A helical surface that mixes greasy and charged side chains poses a double problem: a binder has to cover the hydrophobic groups without stranding the nearby charges away from water. The site here was such a surface, on a SWIM-type domain-containing protein from Euthyneura, and the binder was a nanobody.

Target sequence, possibly one domain of the protein: MKTSEAAKKIEDTAEQLIAEVKRSYSVNKQLSDDLLSTLSFFFQSSLLPALELVEKSSVCHVTSPSSRSLYQVIGASGTPYTCFPGLKYCSCPAYQFSVLRKDTHMMCKHVLALRLAEAMDKLKPLQVSDSEIASMISDMD

Starting nanobody: QVQLQESGGGLVQPGGSLRLSCAASGTDLSDSLTGWYRQAPGKERELVASILVSGITFYAESVEGRFTISRDNVKNTLYLQMNSLKPEDTAMYYCRDSETESWGQGTQVTVSS

The two are predicted to dock like this:
């Protein structure tokens, strides 16, 4: 009955769906209509925007010479959003309202795009300076 | 060559139950995403339920709590247990493996008093 138990089950289900994307894409190099339909059941309105971000190569794995790394998702307006999928964090307004304040516990479209890009091996590598990545990290507060 | 054969449909009264079966050959259902679809007259085909390789299941909102998808890996068979059937569940039901390129003949479910 506790909401944390329901949230854990939803998170586990999302992880299994992402794992299925990885498995299926590694074999077929495309997402079948069957898988897309199943993804739509769970991710609903976030799915198509997230797939668009992946297709536009807007999901970056950012690294620096000092071996620091993070992820950035470039929104349609060109605004970069910093994401940490392991922390289920994104710097976008939707994360602040829908995930943190409303406790809806679903990832925002940017985190979803990141997870899908990882699963489909479509992360865009981006090398930046140590000072640039430090600035990106400090802006997360 | 992948072949999926649906069976178990029929005429049932509202509130009744049916169990649909989908026997598979030429594919191993445990290795792929599989699911049940339905198409009512004059409507588009819609996903009703699906099951991942891991065994996690998903359902359309209209059937949640009433239908249960399951897979028997020994018999290589997919099932749909349909309880508390309503007239709006009347449709041709099809099973699919994500590797299937075409639709089979399906099995008709008719819920009528």
């Amino acid at each position: 009955m506790k909401t944390s138990e329901a949230a854990k089950k939803i998170e586990d289900t999302a992880e299994q769906l992402i794992a299925e994307v990885k498995r299926s894409y590694s074999v077929n190099k495309q997402l079948s209509d069957d898988l897309l339909s199943t993804l739509s059941f769970f991710f609903q309105s976030s799915l198509l925007p997230a797939l668009e971000l992946v297709e536009k190569s807007s999901v970056c794995h950012v690294t620096s010479p000092s071996s620091r790394s993070l992820y950035q998702v470039i929104g349609a307006s060109g605004t970069p959003y910093t994401c940490f999928p392991g922390l289920k964090y994104c710097s976008c307004p939707a994360y602040q309202f829908s995930v943190l304040r409303k406790d809806t516990h679903m990832m925002c479209k940017h985190v979803l795009a990141l997870r899908l890009a990882e699963a489909m091996d479509k992360l865009k590598p981006l090398q930046v300076s140590d000072s640039e990545i430090a600035s990106m990290i400090s802006d997360m507060d | 060559q992948v072949q999926l054969q649906e069976s178990g449909g029929g005429l049932v009264q509202p509130g009744g139950s049916l169990r649909l079966s989908c026997a598979a050959s030429g594919t191993d259902l445990s290795d792929s995403l599989t699911g049940w679809y339905r198409q009512a007259p004059g409507k588009e085909r819609e996903l009703v339920a699906s099951i991942l390789v891991s065994g996690i299941t998903f359902y359309a909102e209209s059937v949640e709590g009433r239908f249960t998808i399951s897979r028997d890996n020994v018999k290589n068979t997919l099932y749909l247990q349909m309880n508390s059937l309503k007239p709006e569940d009347t449709a041709m039901y099809y099973c699919r493996d994500s590797e299937t390129e075409s639709w089979g003949q399906g099995t008709q479910v008719t819920v009528s008093s």

Every structure and outcome below was predicted by computation, and none was measured. Residues are numbered sequentially along each chain, not by an antibody scheme.

The target offered hydrophobic Leu17, Leu35, Phe41 and Phe42, polar Thr13, Gln16, Ser37 and Thr38, and charged Glu20, Arg23 and Asp34. The starting nanobody met them with CDR2, helped by CDR1, CDR3 and the framework. All swaps were in the nanobody, and each variant was made from the running best and compared with it.

## Variant 1: position 98

The swap p.Ser98Ile replaced a CDR3 serine that only brushed the target's Ser32 and Asp34. The variant underperformed in silico, and the starting design was kept. No reliable binding pose emerged. A branched hydrocarbon may have been a poor neighbour for this polar edge of the site.

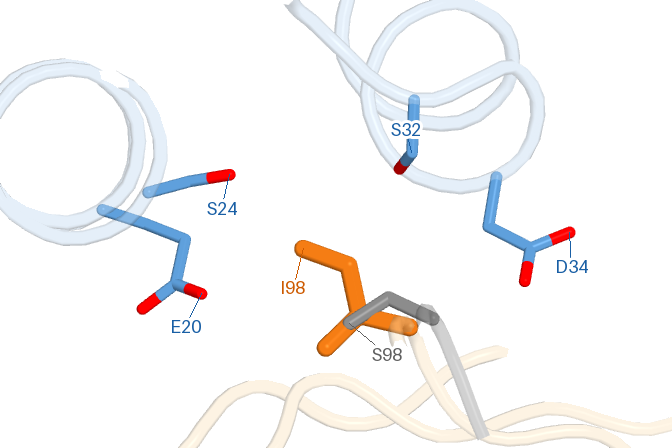
The p.Ser98Ile swap near target Glu20, Ser24, Ser32 and Asp34, with the old side chain gray, the new one orange and target residues blue. Here and below, any dashes link polar atoms that lie close in one sampled model; the text counts only contacts that most of the models share.

## Variant 2: positions 34 and 101

Here p.Thr34Met in CDR1 came with p.Glu101Lys in CDR3. Neither old residue had a steady contact with the target. By the model, the variant was more likely to bind, and it became the running best.

The nanobody's Met34 still made no steady contact, and Lys101 only grazed target Gln30. Elsewhere, CDR3's Arg96 now packed against target Asp34, and its Glu99 formed a salt bridge with target Arg23. The benefit may have been indirect, through the placement of CDR3, and cannot be assigned to either swap.

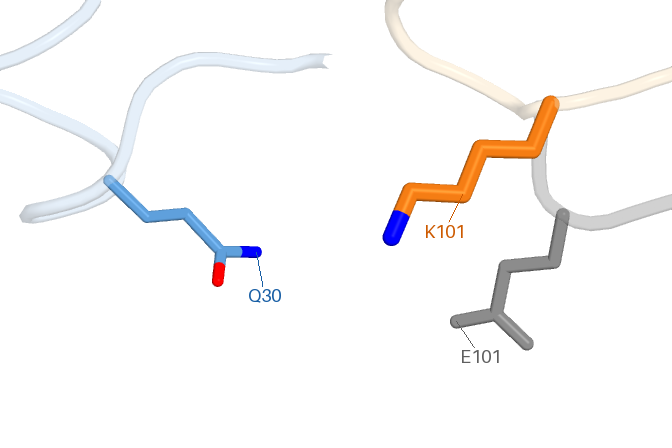
The p.Glu101Lys swap beside target Gln30.

## Variant 3: position 33

In CDR1, p.Leu33Thr changed a leucine that lay against the target's Asp34 and Leu35. This variant underperformed badly in silico and was dropped. The model could not place it with confidence. Threonine is shorter and more polar, so it probably could not supply leucine's hydrophobic contact.

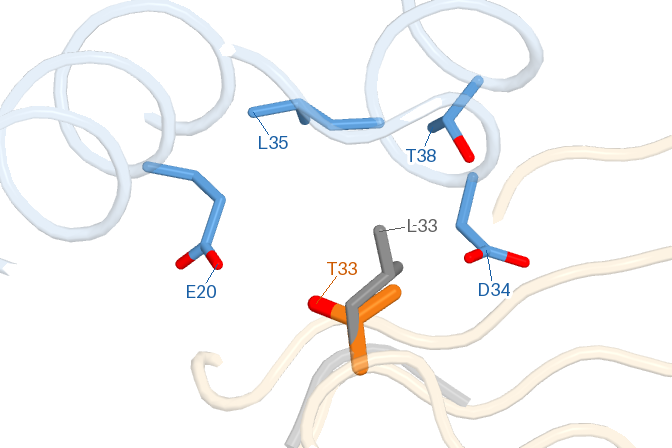
The p.Leu33Thr swap laid onto the earlier design's pose, with target Glu20, Asp34, Leu35 and Thr38.

## Variant 4: positions 50 and 56

CDR2 received both p.Ser50His and p.Ile56Gln. Ser50 had hydrogen-bonded to target Thr38, while Ile56 had rested on target Gln16. The result was much less likely to bind, by the model, and was set aside. It had no dependable pose. A histidine ring might not fit where a small hydroxyl had sat, though this variant alone could not separate the swaps.

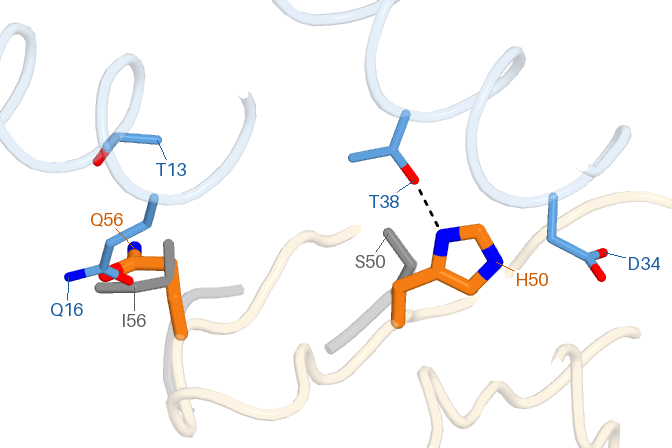
The p.Ser50His and p.Ile56Gln swaps with target Thr13, Gln16, Asp34 and Thr38.

## Variant 5: positions 33 and 50

Next, p.Leu33Tyr was paired with p.Ser50Thr, altering the leucine on target Asp34 and Leu35 and the serine bonded to target Thr38. In silico the pair underperformed by a wide margin, leaving the running best unchanged. No convincing complex was predicted. Threonine kept a hydroxyl, but both swaps added bulk, and either could have crowded the interface.

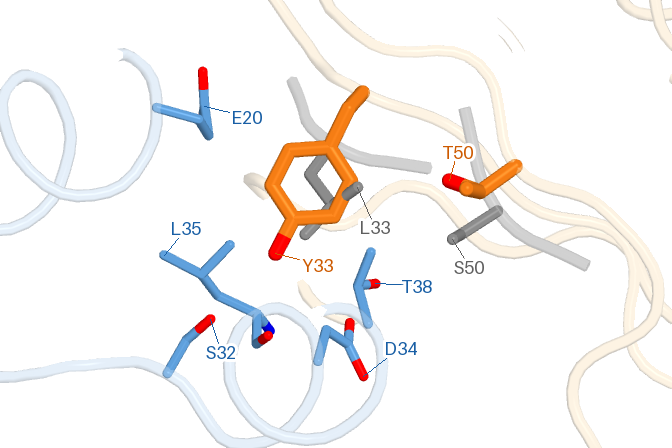
The p.Leu33Tyr and p.Ser50Thr swaps with target Glu20, Ser32, Asp34, Leu35 and Thr38.

## Variant 6: positions 54 and 96

This variant combined p.Ser54Leu in CDR2 with p.Arg96Thr in CDR3. Ser54 had hydrogen-bonded to target Gln16, and Arg96 had both packed and formed a salt bridge with target Asp34. The model rated it far less likely to bind, and neither swap was kept. Its pose was uncertain. Leucine has no hydroxyl and threonine no charge, so polar anchors at separate ends of the site were presumably lost together.

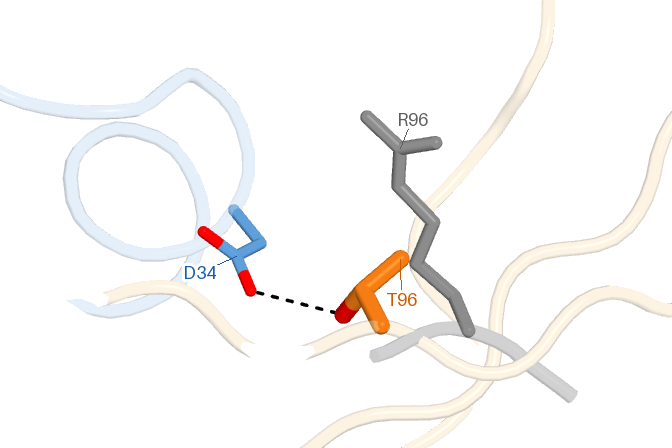
The p.Arg96Thr swap beside target Asp34.

## Variant 7: position 56

The swap p.Ile56Gln was made alone, replacing the isoleucine that leaned on target Gln16. It outperformed the running best in silico and took its place.

Gln56 packed against target Thr13 and Gln16 and hydrogen-bonded to the latter. A flexible side chain with an amide tip seemed to suit these polar neighbours. Since variant 4 differed from this one only by p.Ser50His, its setback could now be traced to the histidine.

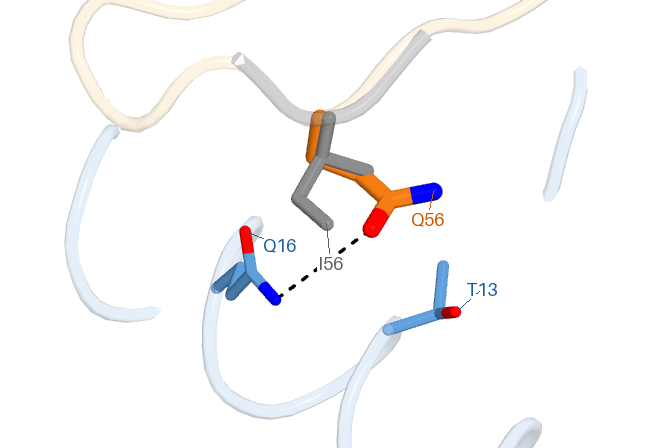
The p.Ile56Gln swap with target Thr13 and Gln16.

## Variant 8: position 58

With p.Phe58Leu, CDR2 exchanged a ring that had nestled among the target's Thr13, Leu17, Thr38, Phe41 and Phe42. By the model, binding became far less likely, so Phe58 stayed. The variant found no trustworthy pose. Hydrophobicity alone was apparently not enough, and the broad, flat ring probably matched this partly aromatic patch in shape.

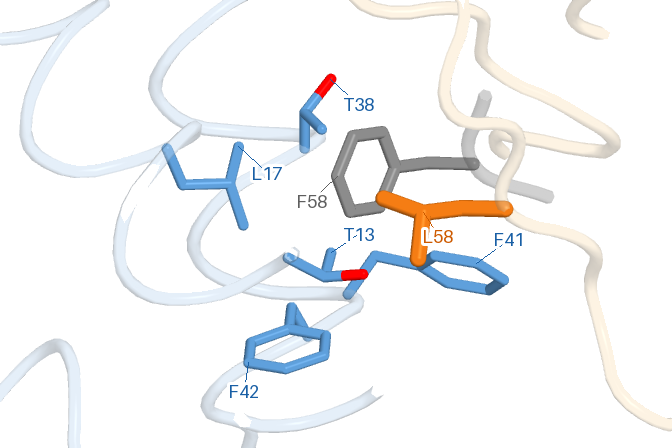
The p.Phe58Leu swap with target Thr13, Leu17, Thr38, Phe41 and Phe42.

## Variant 9: positions 50 and 59

The CDR2 swaps p.Ser50Leu and p.Tyr59Leu replaced the serine bonded to target Thr38 and a tyrosine that just reached target Phe41. They underperformed heavily in silico and were discarded. The model settled on no pose. Leucine at 50 added bulk and could not hydrogen-bond, making it the likelier cause, although an effect from position 59 was not excluded.

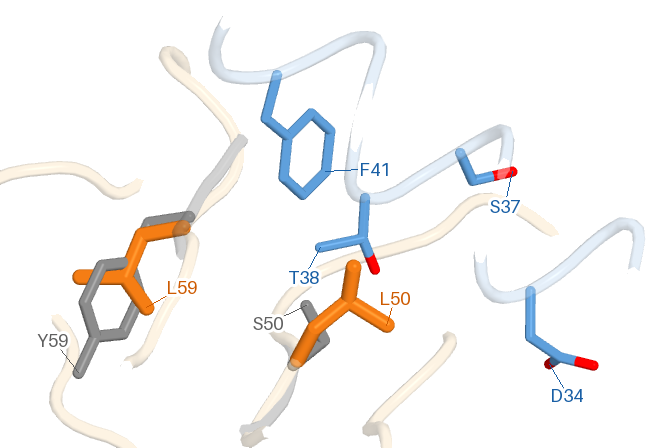
The p.Ser50Leu and p.Tyr59Leu swaps laid onto the earlier design's pose, with target Asp34, Ser37, Thr38 and Phe41.

## Variant 10: position 99

In CDR3, p.Glu99Asp shortened the acid that formed a salt bridge with target Arg23. The variant was more likely to bind, by the model, and became the running best.

Asp99 kept the salt bridge but also sat near the like charge of target Glu20. Next door, the nanobody's Ser98 gained hydrogen bonds to target Ser32 and Asp34. A shorter side chain may have let the loop settle closer, outweighing the repulsion.

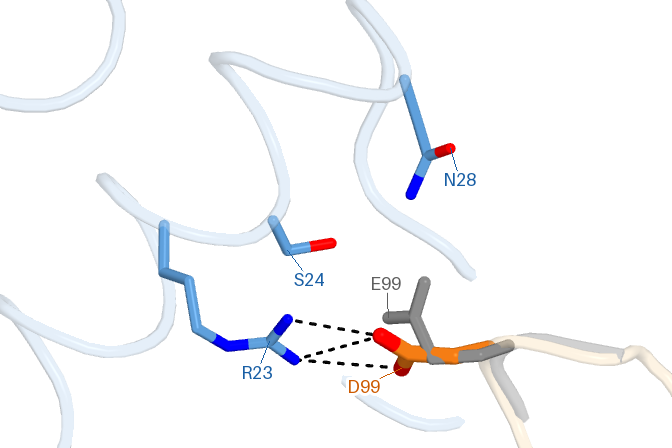
The p.Glu99Asp swap with target Arg23, Ser24 and Asn28.

## Variant 11: positions 33 and 50

Here p.Leu33Asp joined p.Ser50Gly, at the residues touching target Asp34 and Leu35 and target Thr38, respectively. The variant greatly underperformed in silico and was not carried forward. No credible pose was found. The new aspartate would have faced the target's own Asp34, and glycine had no hydroxyl for Thr38, so either swap could have been responsible.

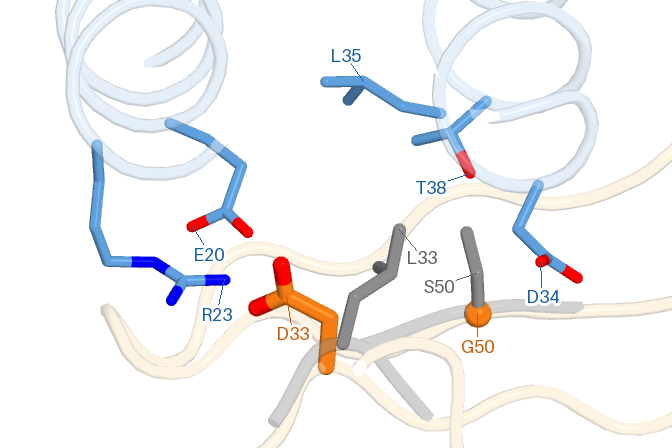
The p.Leu33Asp and p.Ser50Gly swaps laid onto the earlier design's pose, with target Glu20, Arg23, Asp34, Leu35 and Thr38.

## Variant 12: positions 53 and 56

In CDR2, p.Val53Ile enlarged a valine lying against target Arg23, and p.Gln56Ile restored the original residue where glutamine touched target Thr13 and Gln16. The model judged the pair much less likely to bind, and the running best stood. The variant could not be positioned reliably. Isoleucine at 56 had supported a pose earlier, which cast some suspicion on the extra bulk at 53, but that swap was not isolated.

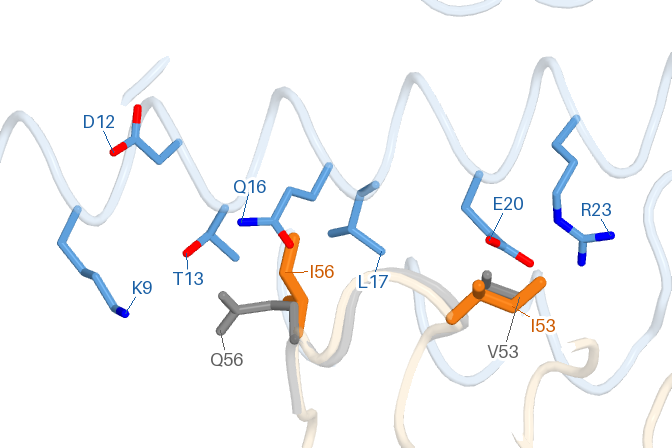
The p.Val53Ile and p.Gln56Ile swaps laid onto the earlier design's pose, with target Lys9, Asp12, Thr13, Gln16, Leu17, Glu20 and Arg23.

## Variant 13: positions 52 and 99

The swap p.Leu52Ile reshaped a CDR2 residue resting on target Gln16, Leu17 and Glu20. With it, p.Asp99Gly removed the acid that paired with target Arg23 and lay near Glu20. Together they outperformed the running best in silico, and both were kept.

Ile52 held the same contacts as leucine, Gly99 had no steady ones, and the nanobody's Val53 gained packing on target Glu20. The salt bridge was evidently dispensable here. Relief of charge repulsion or a snugger CDR2 could each explain the gain.

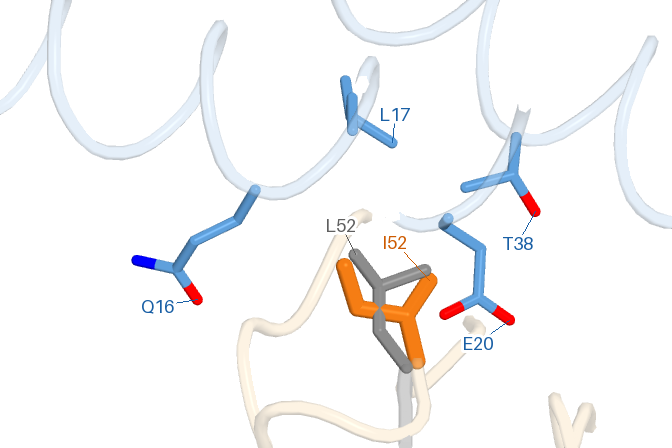
The p.Leu52Ile swap with target Gln16, Leu17, Glu20 and Thr38.

## Variant 14: position 96

On its own, p.Arg96Thr replaced the arginine that lay along target Asp34 and paired with its charge. This variant was less likely to bind, by the model, so Arg96 was retained.

Thr96 hardly reached Asp34. The framework's Tyr37 gained packing on that aspartate, but CDR3's Ser98 lost its hydrogen bond to it. Arginine's length and charge probably helped hold the loop in place. The steeper fall in variant 6 suggested an added cost from p.Ser54Leu, though the backgrounds differed.

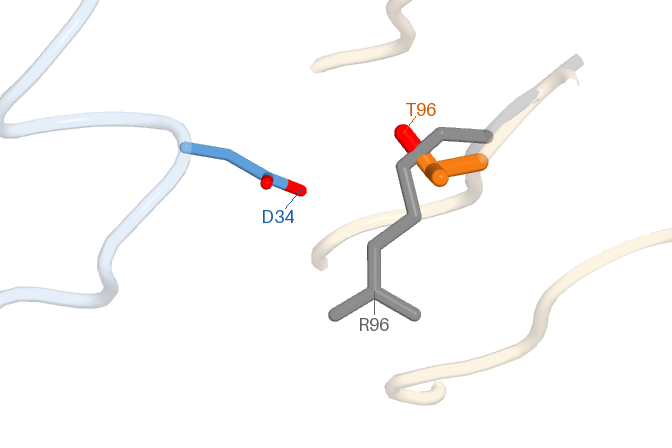
The p.Arg96Thr swap next to target Asp34.

## Variant 15: positions 58 and 96

This time p.Phe58Ile accompanied p.Arg96Pro, replacing the ring on the target's hydrophobic patch and the arginine paired with target Asp34. In silico the variant underperformed severely, and it was dropped. No pose was well supported. Both positions had already proved sensitive, and proline could also have bent the base of CDR3.

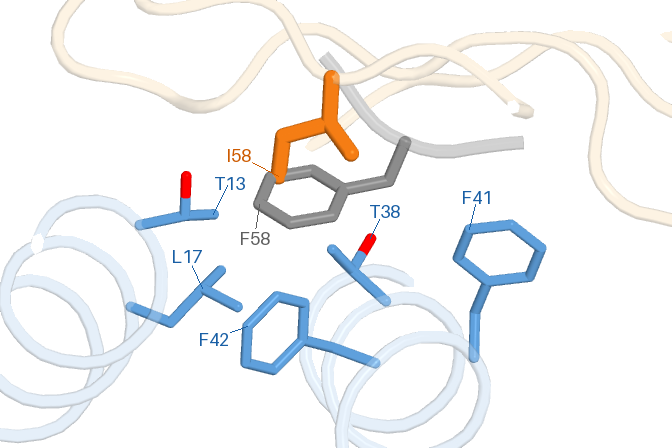
The p.Phe58Ile swap with target Thr13, Leu17, Thr38, Phe41 and Phe42.

## Variant 16: position 58

The swap p.Phe58Ser put a small hydroxyl in place of the ring that touched target Thr13, Leu17, Thr38, Phe41 and Phe42. By the model it was less likely to bind, and the running best remained.

Ser58 touched only Phe41. The nanobody's Gln56 regained a hydrogen bond to target Gln16, but Val53 lost both its packing and a backbone hydrogen bond to target Glu20. The ring probably helped seat CDR2 as a whole. The contacts did not explain why serine cost less than leucine had.

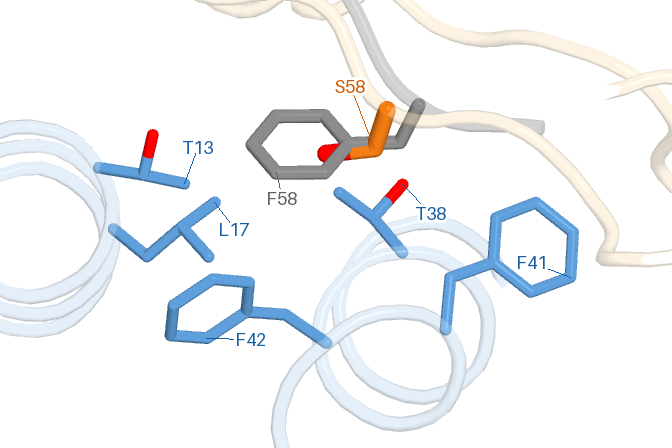
The p.Phe58Ser swap with target Thr13, Leu17, Thr38, Phe41 and Phe42.

## The overall best design

Variant 13 was the overall best, carrying p.Thr34Met, p.Leu52Ile, p.Ile56Gln, p.Asp99Gly (originally Glu99) and p.Glu101Lys. It far outperformed the start in silico, with a confidently predicted interface, although its Gln56 packed only on target Thr13.

Final nanobody: QVQLQESGGGLVQPGGSLRLSCAASGTDLSDSLMGWYRQAPGKERELVASIIVSGQTFYAESVEGRFTISRDNVKNTLYLQMNSLKPEDTAMYYCRDSGTKSWGQGTQVTVSS

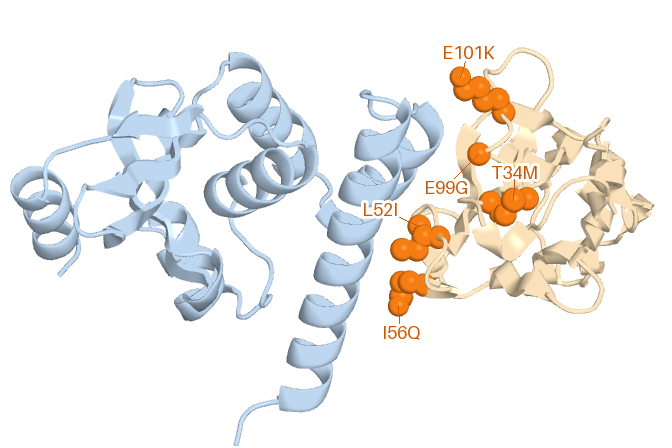
The whole final complex, with the target pale blue, the nanobody pale orange and side chains that differ from the start as orange spheres.

The predictions favored an aromatic ring at nanobody position 58, covering target Leu17, Phe41 and Phe42, and leucine at 33 against target Asp34 and Leu35. They favored a long, positive side chain at 96 for Asp34, supported by the hydroxyls of Tyr37 and Ser98. Serine at 50 suited target Thr38: every variant that changed it fared far worse, though only histidine's effect was isolated.

Along the target's Thr13 to Arg23 stretch, the favored arrangement was aliphatic residues at 52 and 53, serine at 54 and glutamine at 56. Framework Leu47 and Ala60 flanked target Phe41 but were never varied. Gains came from modest changes around these anchors, and position 99 needed no charge in the best design.

The predictions argued against removing the ring at 58 or the charge at 96, adding bulk at 50, shortening Leu33 to a polar residue, and placing a branched hydrophobe at 98.